# Side-chain preferences of a minibinder against an EndoU domain-containing protein

The target is an EndoU domain-containing protein from Pseudomonadota, and the sequence studied may represent a single domain of it. Its binding site spans helical, strand and loop surfaces, where aliphatic and aromatic side chains lie among charged and polar ones.

Target sequence: MGHEGKARIGKITNAPNQHGVYTAKVEVFDKSSGTWVAKGRDSSFFPDSWNRQKVMSEIRGAYNNGTVSSDGKWSGISPSGVKIEGWLDKTGNINTAYPIHE

The binder is a 73-residue miniprotein with four helices.

Starting binder sequence: MSNLFDLLEEMSVLEQQLKSALLEDFMEENPDKIPDGLKGDVPSEYFQAWMETEGDVEKVEERLEKFLEKKLS

All structures and outcomes described here are computed predictions, which real binding may not follow. Each step makes one substitution in the current lead, the best design up to that point, and is judged against it. Only an improvement is carried forward.

## Step 1. S2D

Replacing serine with aspartate in the binder's N-terminal loop is predicted to be harmless, with no real gain. S2 only grazes target N95, whereas D2 rests against target N93 and I94. Elsewhere, binder M11 loses a backbone hydrogen bond to target R52, and binder P43 leaves target T96. These changes may offset one another, and the starting design remains the current lead.

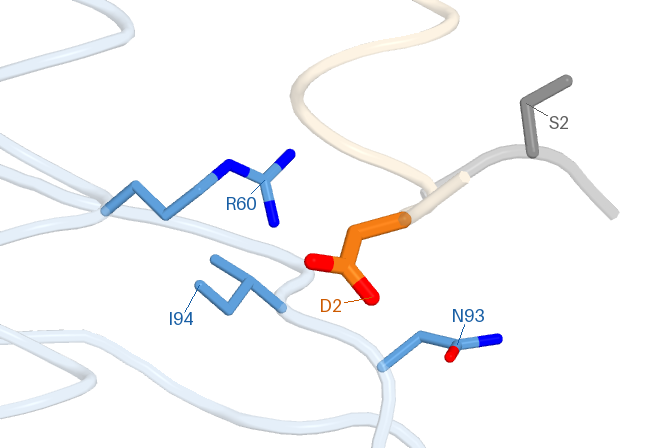
S2D near target R60, N93 and I94, with the old binder laid onto the new pose, the old side chain in gray, the new in orange and target residues in blue. These views use one predicted model apiece and draw its polar contacts as dashes; a bond that most other predictions lack is treated as absent in the text.

## Step 2. L18I

L18I, in helix 2, is also predicted to be neutral. Leucine touches a broad target patch made of H3, E4, A7, R8, I9, V26 and F45. Isoleucine, which branches closer to the backbone, keeps only A7, R8 and I9. A new salt bridge from binder E24 to target K73 may compensate, or the full patch may be unnecessary. Leucine stays.

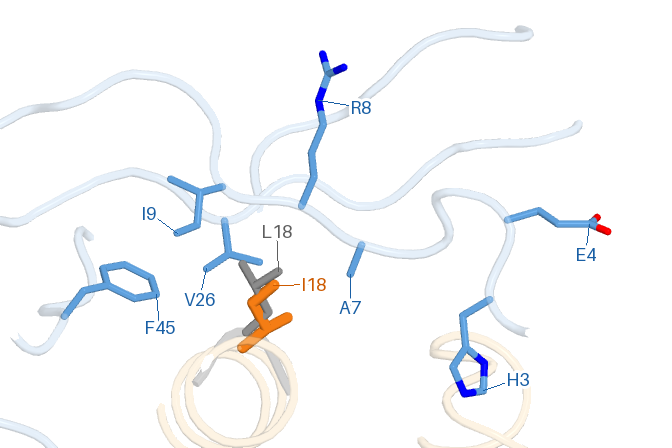
L18I beside target H3, E4, A7, R8, I9, V26 and F45.

## Step 3. V57I

In helix 4, V57I makes no appreciable difference to the prediction. Both side chains lie against target V28, and the extra carbon of isoleucine finds no new partner. Either branched hydrophobic residue seems adequate, and the current lead keeps valine.

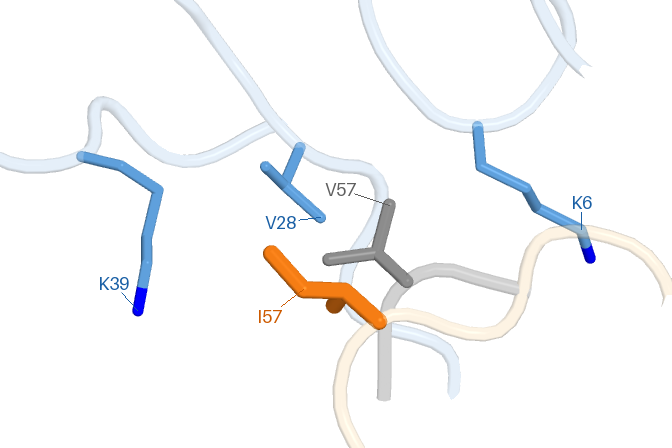
V57I with target K6, V28 and K39.

## Step 4. L18Y

Placing an aromatic ring in helix 2 through L18Y is predicted to be harmless but brings no advance. Tyrosine retains target A7, R8, I9 and F45 while giving up H3, E4 and V26. Together with step 2, this suggests a surface that accepts several hydrophobic shapes. The substitution is not kept.

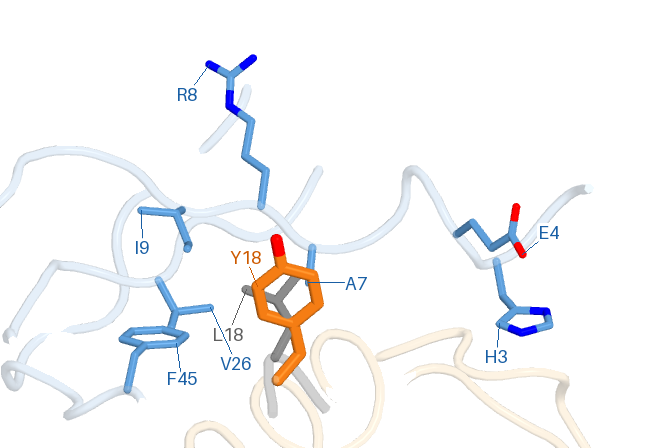
L18Y and the target patch around A7, R8, I9 and F45.

## Step 5. G40M

G40M, in helix 3, is predicted to be helpful. Glycine offers only a backbone hydrogen bond to target N95. Methionine instead settles against target D71, G72 and K90, and its backbone hydrogen-bonds to that of K90. A long, flexible side chain plausibly fills space that glycine leaves empty, and methionine also generally favors helices more than glycine does.

The interface adjusts elsewhere too: binder E24 forms a salt bridge with target K73 and binder K39 reaches target D71, while binder L4 loses target T96 and A97. This variant becomes the current lead.

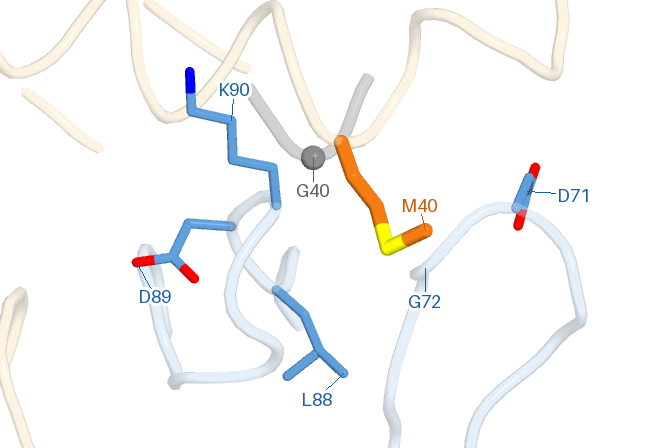
G40M among target D71, G72, L88, D89 and K90.

## Step 6. D56R

The charge reversal D56R, in the loop before helix 4, is predicted to be severely harmful. Aspartate forms a salt bridge with target K31, and arginine would bring a positive charge toward that lysine. The variant cannot be placed reliably on the target, so lost attraction and added repulsion are inferences from the earlier structure. D56 is retained.

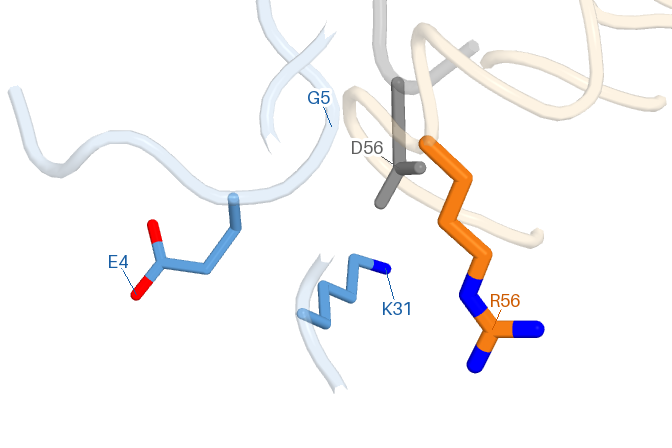
D56R laid onto the earlier design's pose, near target E4, G5 and K31.

## Step 7. F47S

Exchanging phenylalanine for serine at position 47 in helix 3 is predicted to be helpful. The ring makes only glancing contact with target N95, whereas the serine hydrogen-bonds to it. A small hydroxyl group probably suits this polar amide better than a bulky hydrophobic one.

Binder S2 also comes to engage target D89 and N95, although binder K19 loses a hydrogen bond to the N95 backbone. The current lead is now G40M/F47S.

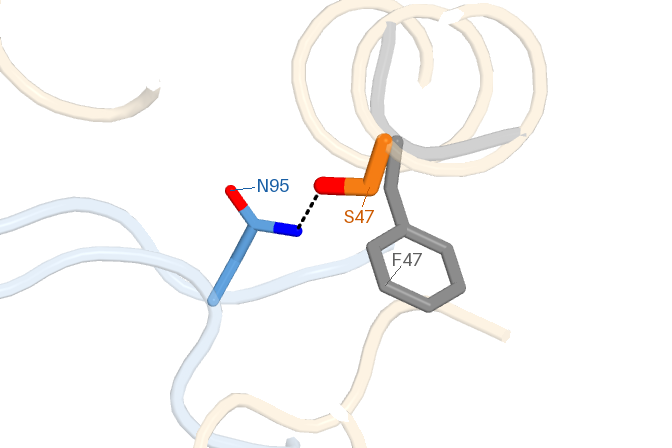
F47S next to target N95.

## Step 8. S2D

On this new background, S2D is predicted to be harmful. Serine now touches target D89 and hydrogen-bonds to it, while aspartate keeps only the backbone hydrogen bond to target N95. A carboxylate cannot replace the hydroxyl as a donor and would tend to repel D89. In step 1 there is no such bond to lose, which may explain the different outcome. Serine is kept.

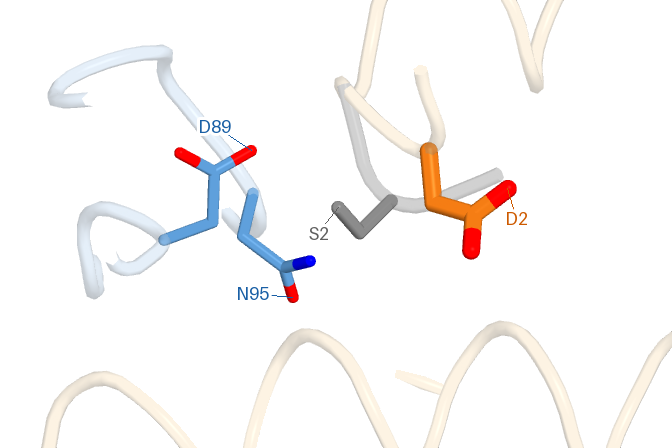
S2D alongside target D89 and N95.

## Step 9. L4M

A harmful effect is predicted for L4M in helix 1. Methionine preserves leucine's contacts with target I94, N95, T96 and A97, including the backbone hydrogen bond to I94, and adds I59. The local contacts therefore do not explain the decline. Farther away, binder E54 and V57 lose their contacts with target K6 and G5 respectively, which may contribute. The current lead is unchanged.

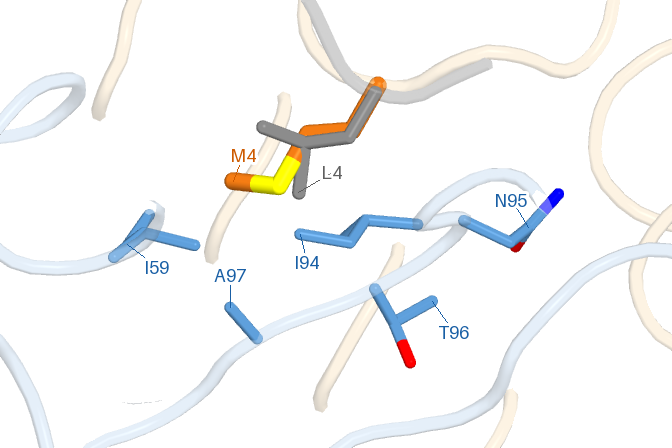
L4M among target I59, I94, N95, T96 and A97.

## Step 10. E58A

Shortening a helix 4 side chain with E58A is predicted to be harmless, without being an improvement. Glutamate lies against target K31 but also near the negative charge of target D30, and alanine has no persistent contact. Removing a favorable and an unfavorable interaction together may leave the balance where it was. The substitution is not adopted.

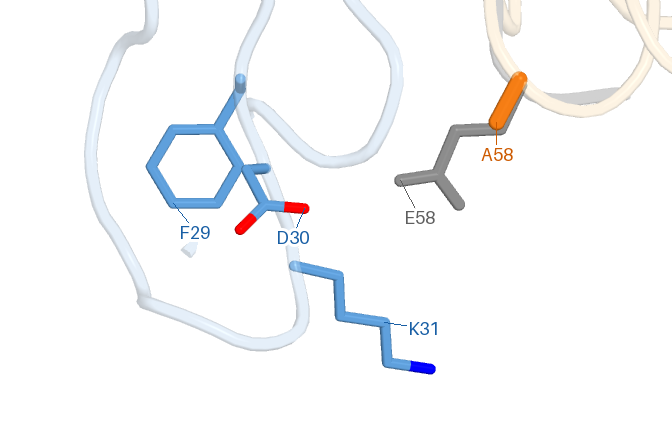
E58A beside target F29, D30 and K31.

## Step 11. K39D

K39D reverses a charge in the binder's third helix and is predicted to be harmful. Both residues touch target D71 and W87, but lysine forms a salt bridge with D71, whereas aspartate sets one negative charge beside another. Binder M40 also loses its backbone hydrogen bond with target K90. The charge mismatch is a likely cause, and lysine stays.

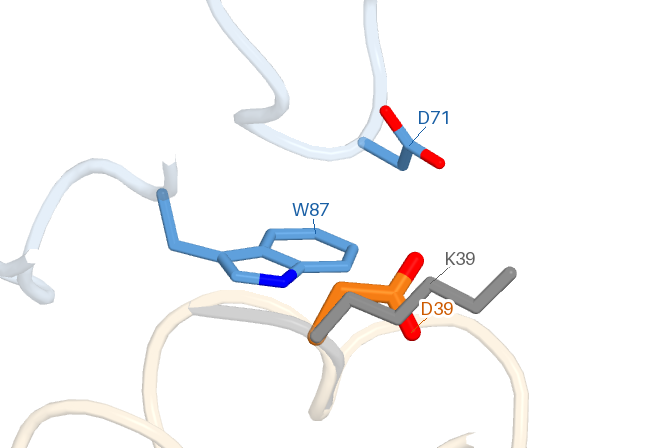
Binder substitution K39D with target D71 and W87.

## Step 12. D56H

Histidine at loop position 56 is predicted to be very harmful. As with arginine, no reliable bound arrangement emerges. Histidine is mostly uncharged at neutral pH, so repulsion alone is unlikely to account for both results. Their common feature is the removal of aspartate, and with it the salt bridge to target K31 and perhaps some support for the loop's shape. The variant is set aside.

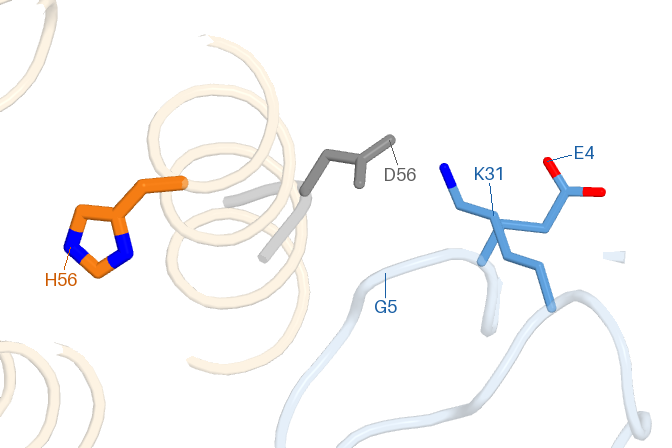
D56H superimposed on the earlier design's pose, with target E4, G5 and K31.

## Step 13. P43A

The prediction for P43A, within helix 3, is a helpful change. Alanine keeps proline's contact and backbone hydrogen bond with target N95 but no longer reaches target W87. Binder L4 regains target I59, while the salt bridge from binder K39 to target D71 and the backbone bond from binder M40 to target K90 disappear.

These contacts do not readily explain a gain. One possibility is a more regular helix, since alanine supplies the backbone amide hydrogen that proline lacks. G40M/P43A/F47S becomes the current lead.

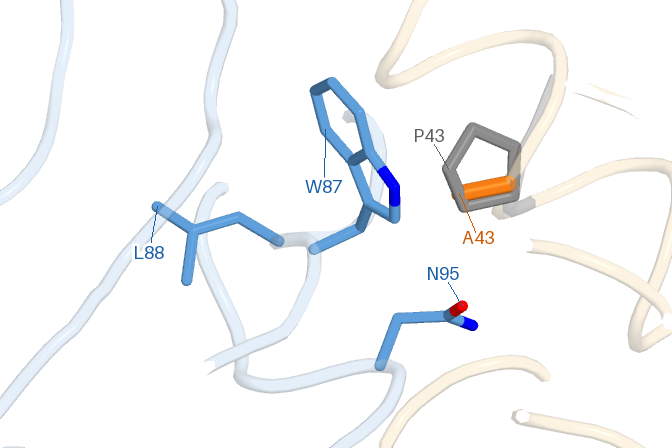
P43A near target W87, L88 and N95.

## Step 14. V13L

V13L, early in helix 2, is predicted to be neutral. Valine touches both R52 and V55 on a target helix, while leucine touches only V55. The larger side chain appears to be accommodated without adding useful packing, so valine remains.

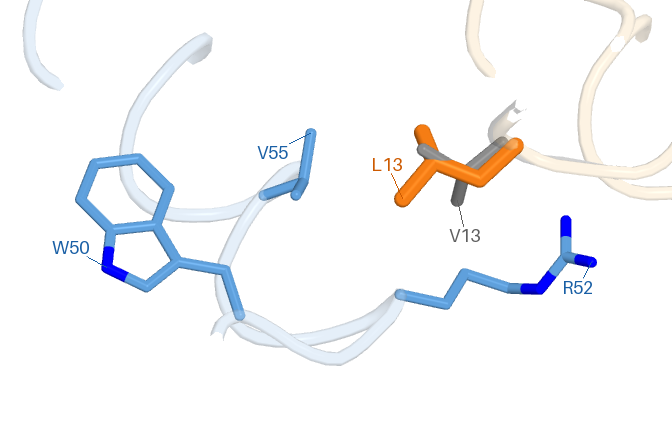
V13L with target W50, R52 and V55.

## Step 15. S44Q

Lengthening a polar side chain in helix 3 through S44Q is predicted to be harmless, though no better. Like serine, glutamine rests on target K90 and hydrogen-bonds to its backbone. Binder D41 gains a salt bridge with that lysine and binder E24 a hydrogen bond to target Y98, but binder L4 loses target T96 and A97. The exchange seems roughly even, and the current lead stands.

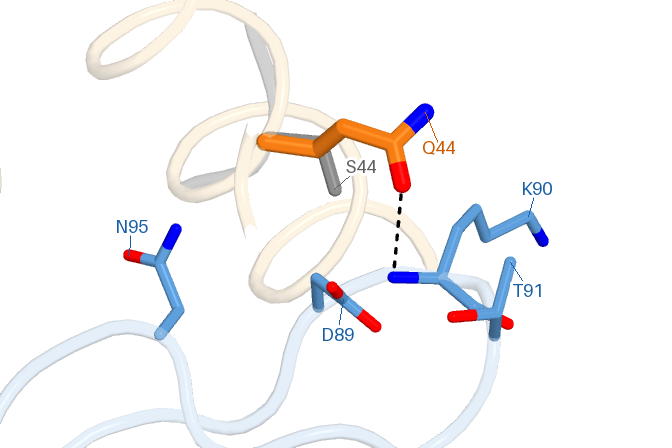
S44Q beside target D89, K90, T91 and N95.

## Step 16. S2D

Made in the G40M/P43A/F47S background, S2D is again predicted to be harmful. Serine's hydrogen bond to target D89 and its backbone bond to target N95 both vanish, leaving aspartate in faint contact with target I94. This supports the inference that serine matters once the N-terminal loop engages D89. The substitution is discarded.

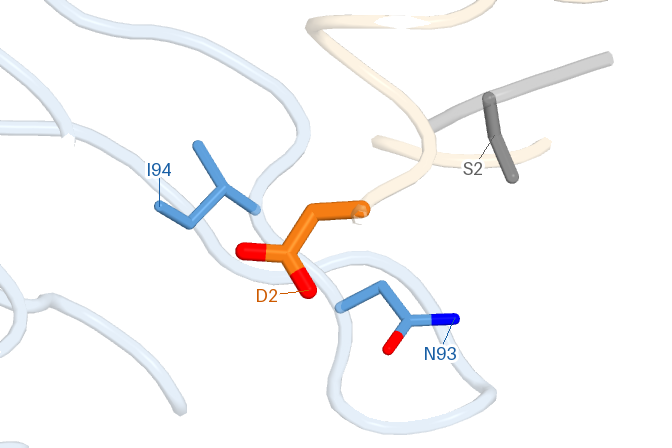
S2D near target N93 and I94, with the old binder laid onto the new pose.

## Step 17. L14E

Introducing a charge into helix 2 with L14E has an essentially neutral predicted effect. Glutamate touches target I9 as leucine does, and nearby binder L18 trades target F45 for I9. The position may be exposed enough for glutamate's methylene groups to make the contact while its carboxylate stays in water. Leucine is retained.

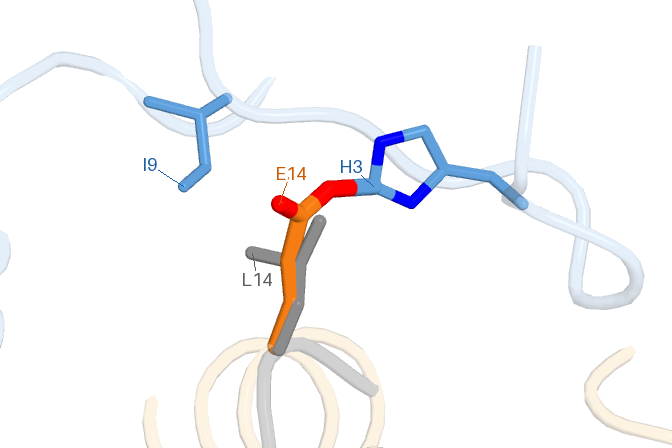
L14E next to target H3 and I9.

## The resulting design

The best design overall is G40M/P43A/F47S, which is predicted to be far better than the starting binder and has a confidently modelled interface. All three substitutions lie in helix 3.

Final binder sequence: MSNLFDLLEEMSVLEQQLKSALLEDFMEENPDKIPDGLKMDVASEYSQAWMETEGDVEKVEERLEKFLEKKLS

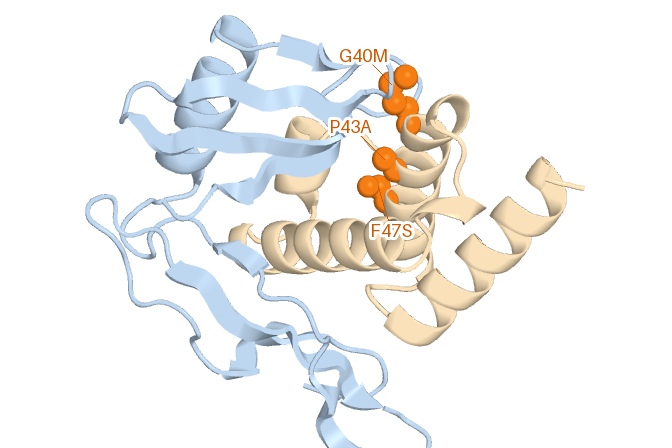
The final complex, with the target in pale blue, the binder in pale orange and the side chains introduced by G40M/P43A/F47S as orange spheres.

## What the target favors in a binder

The predictions favor a hydrophobic face on helices 1 and 2, bordered by polar partners. Binder L4, F5 and L8 together cover target M56, I59 and I94, while binder L18 and L22 cover target V26, V28 and F45. Binder E24, D25 and E28 form salt bridges with target K73, K39 and R41 respectively, although no substitution tests these pairs.

Along helix 3, the preferred residues are methionine at position 40, which finally lies against target G72, L88 and D89, and small side chains facing target N95: alanine at 43 and a hydrogen-bonding serine at 47. Binder positions 13, 14, 18, 44, 57 and 58 tolerate the alternatives tried without benefiting from them.

The strongest predicted preference is for aspartate at binder position 56, opposite target K31, where both arginine and histidine are highly damaging. The predictions also favor leucine over methionine at position 4. Finally, they favor keeping serine at binder position 2 and lysine at 39, and avoiding aspartate at either, since these positions face the target's own acidic residues, D89 and D71.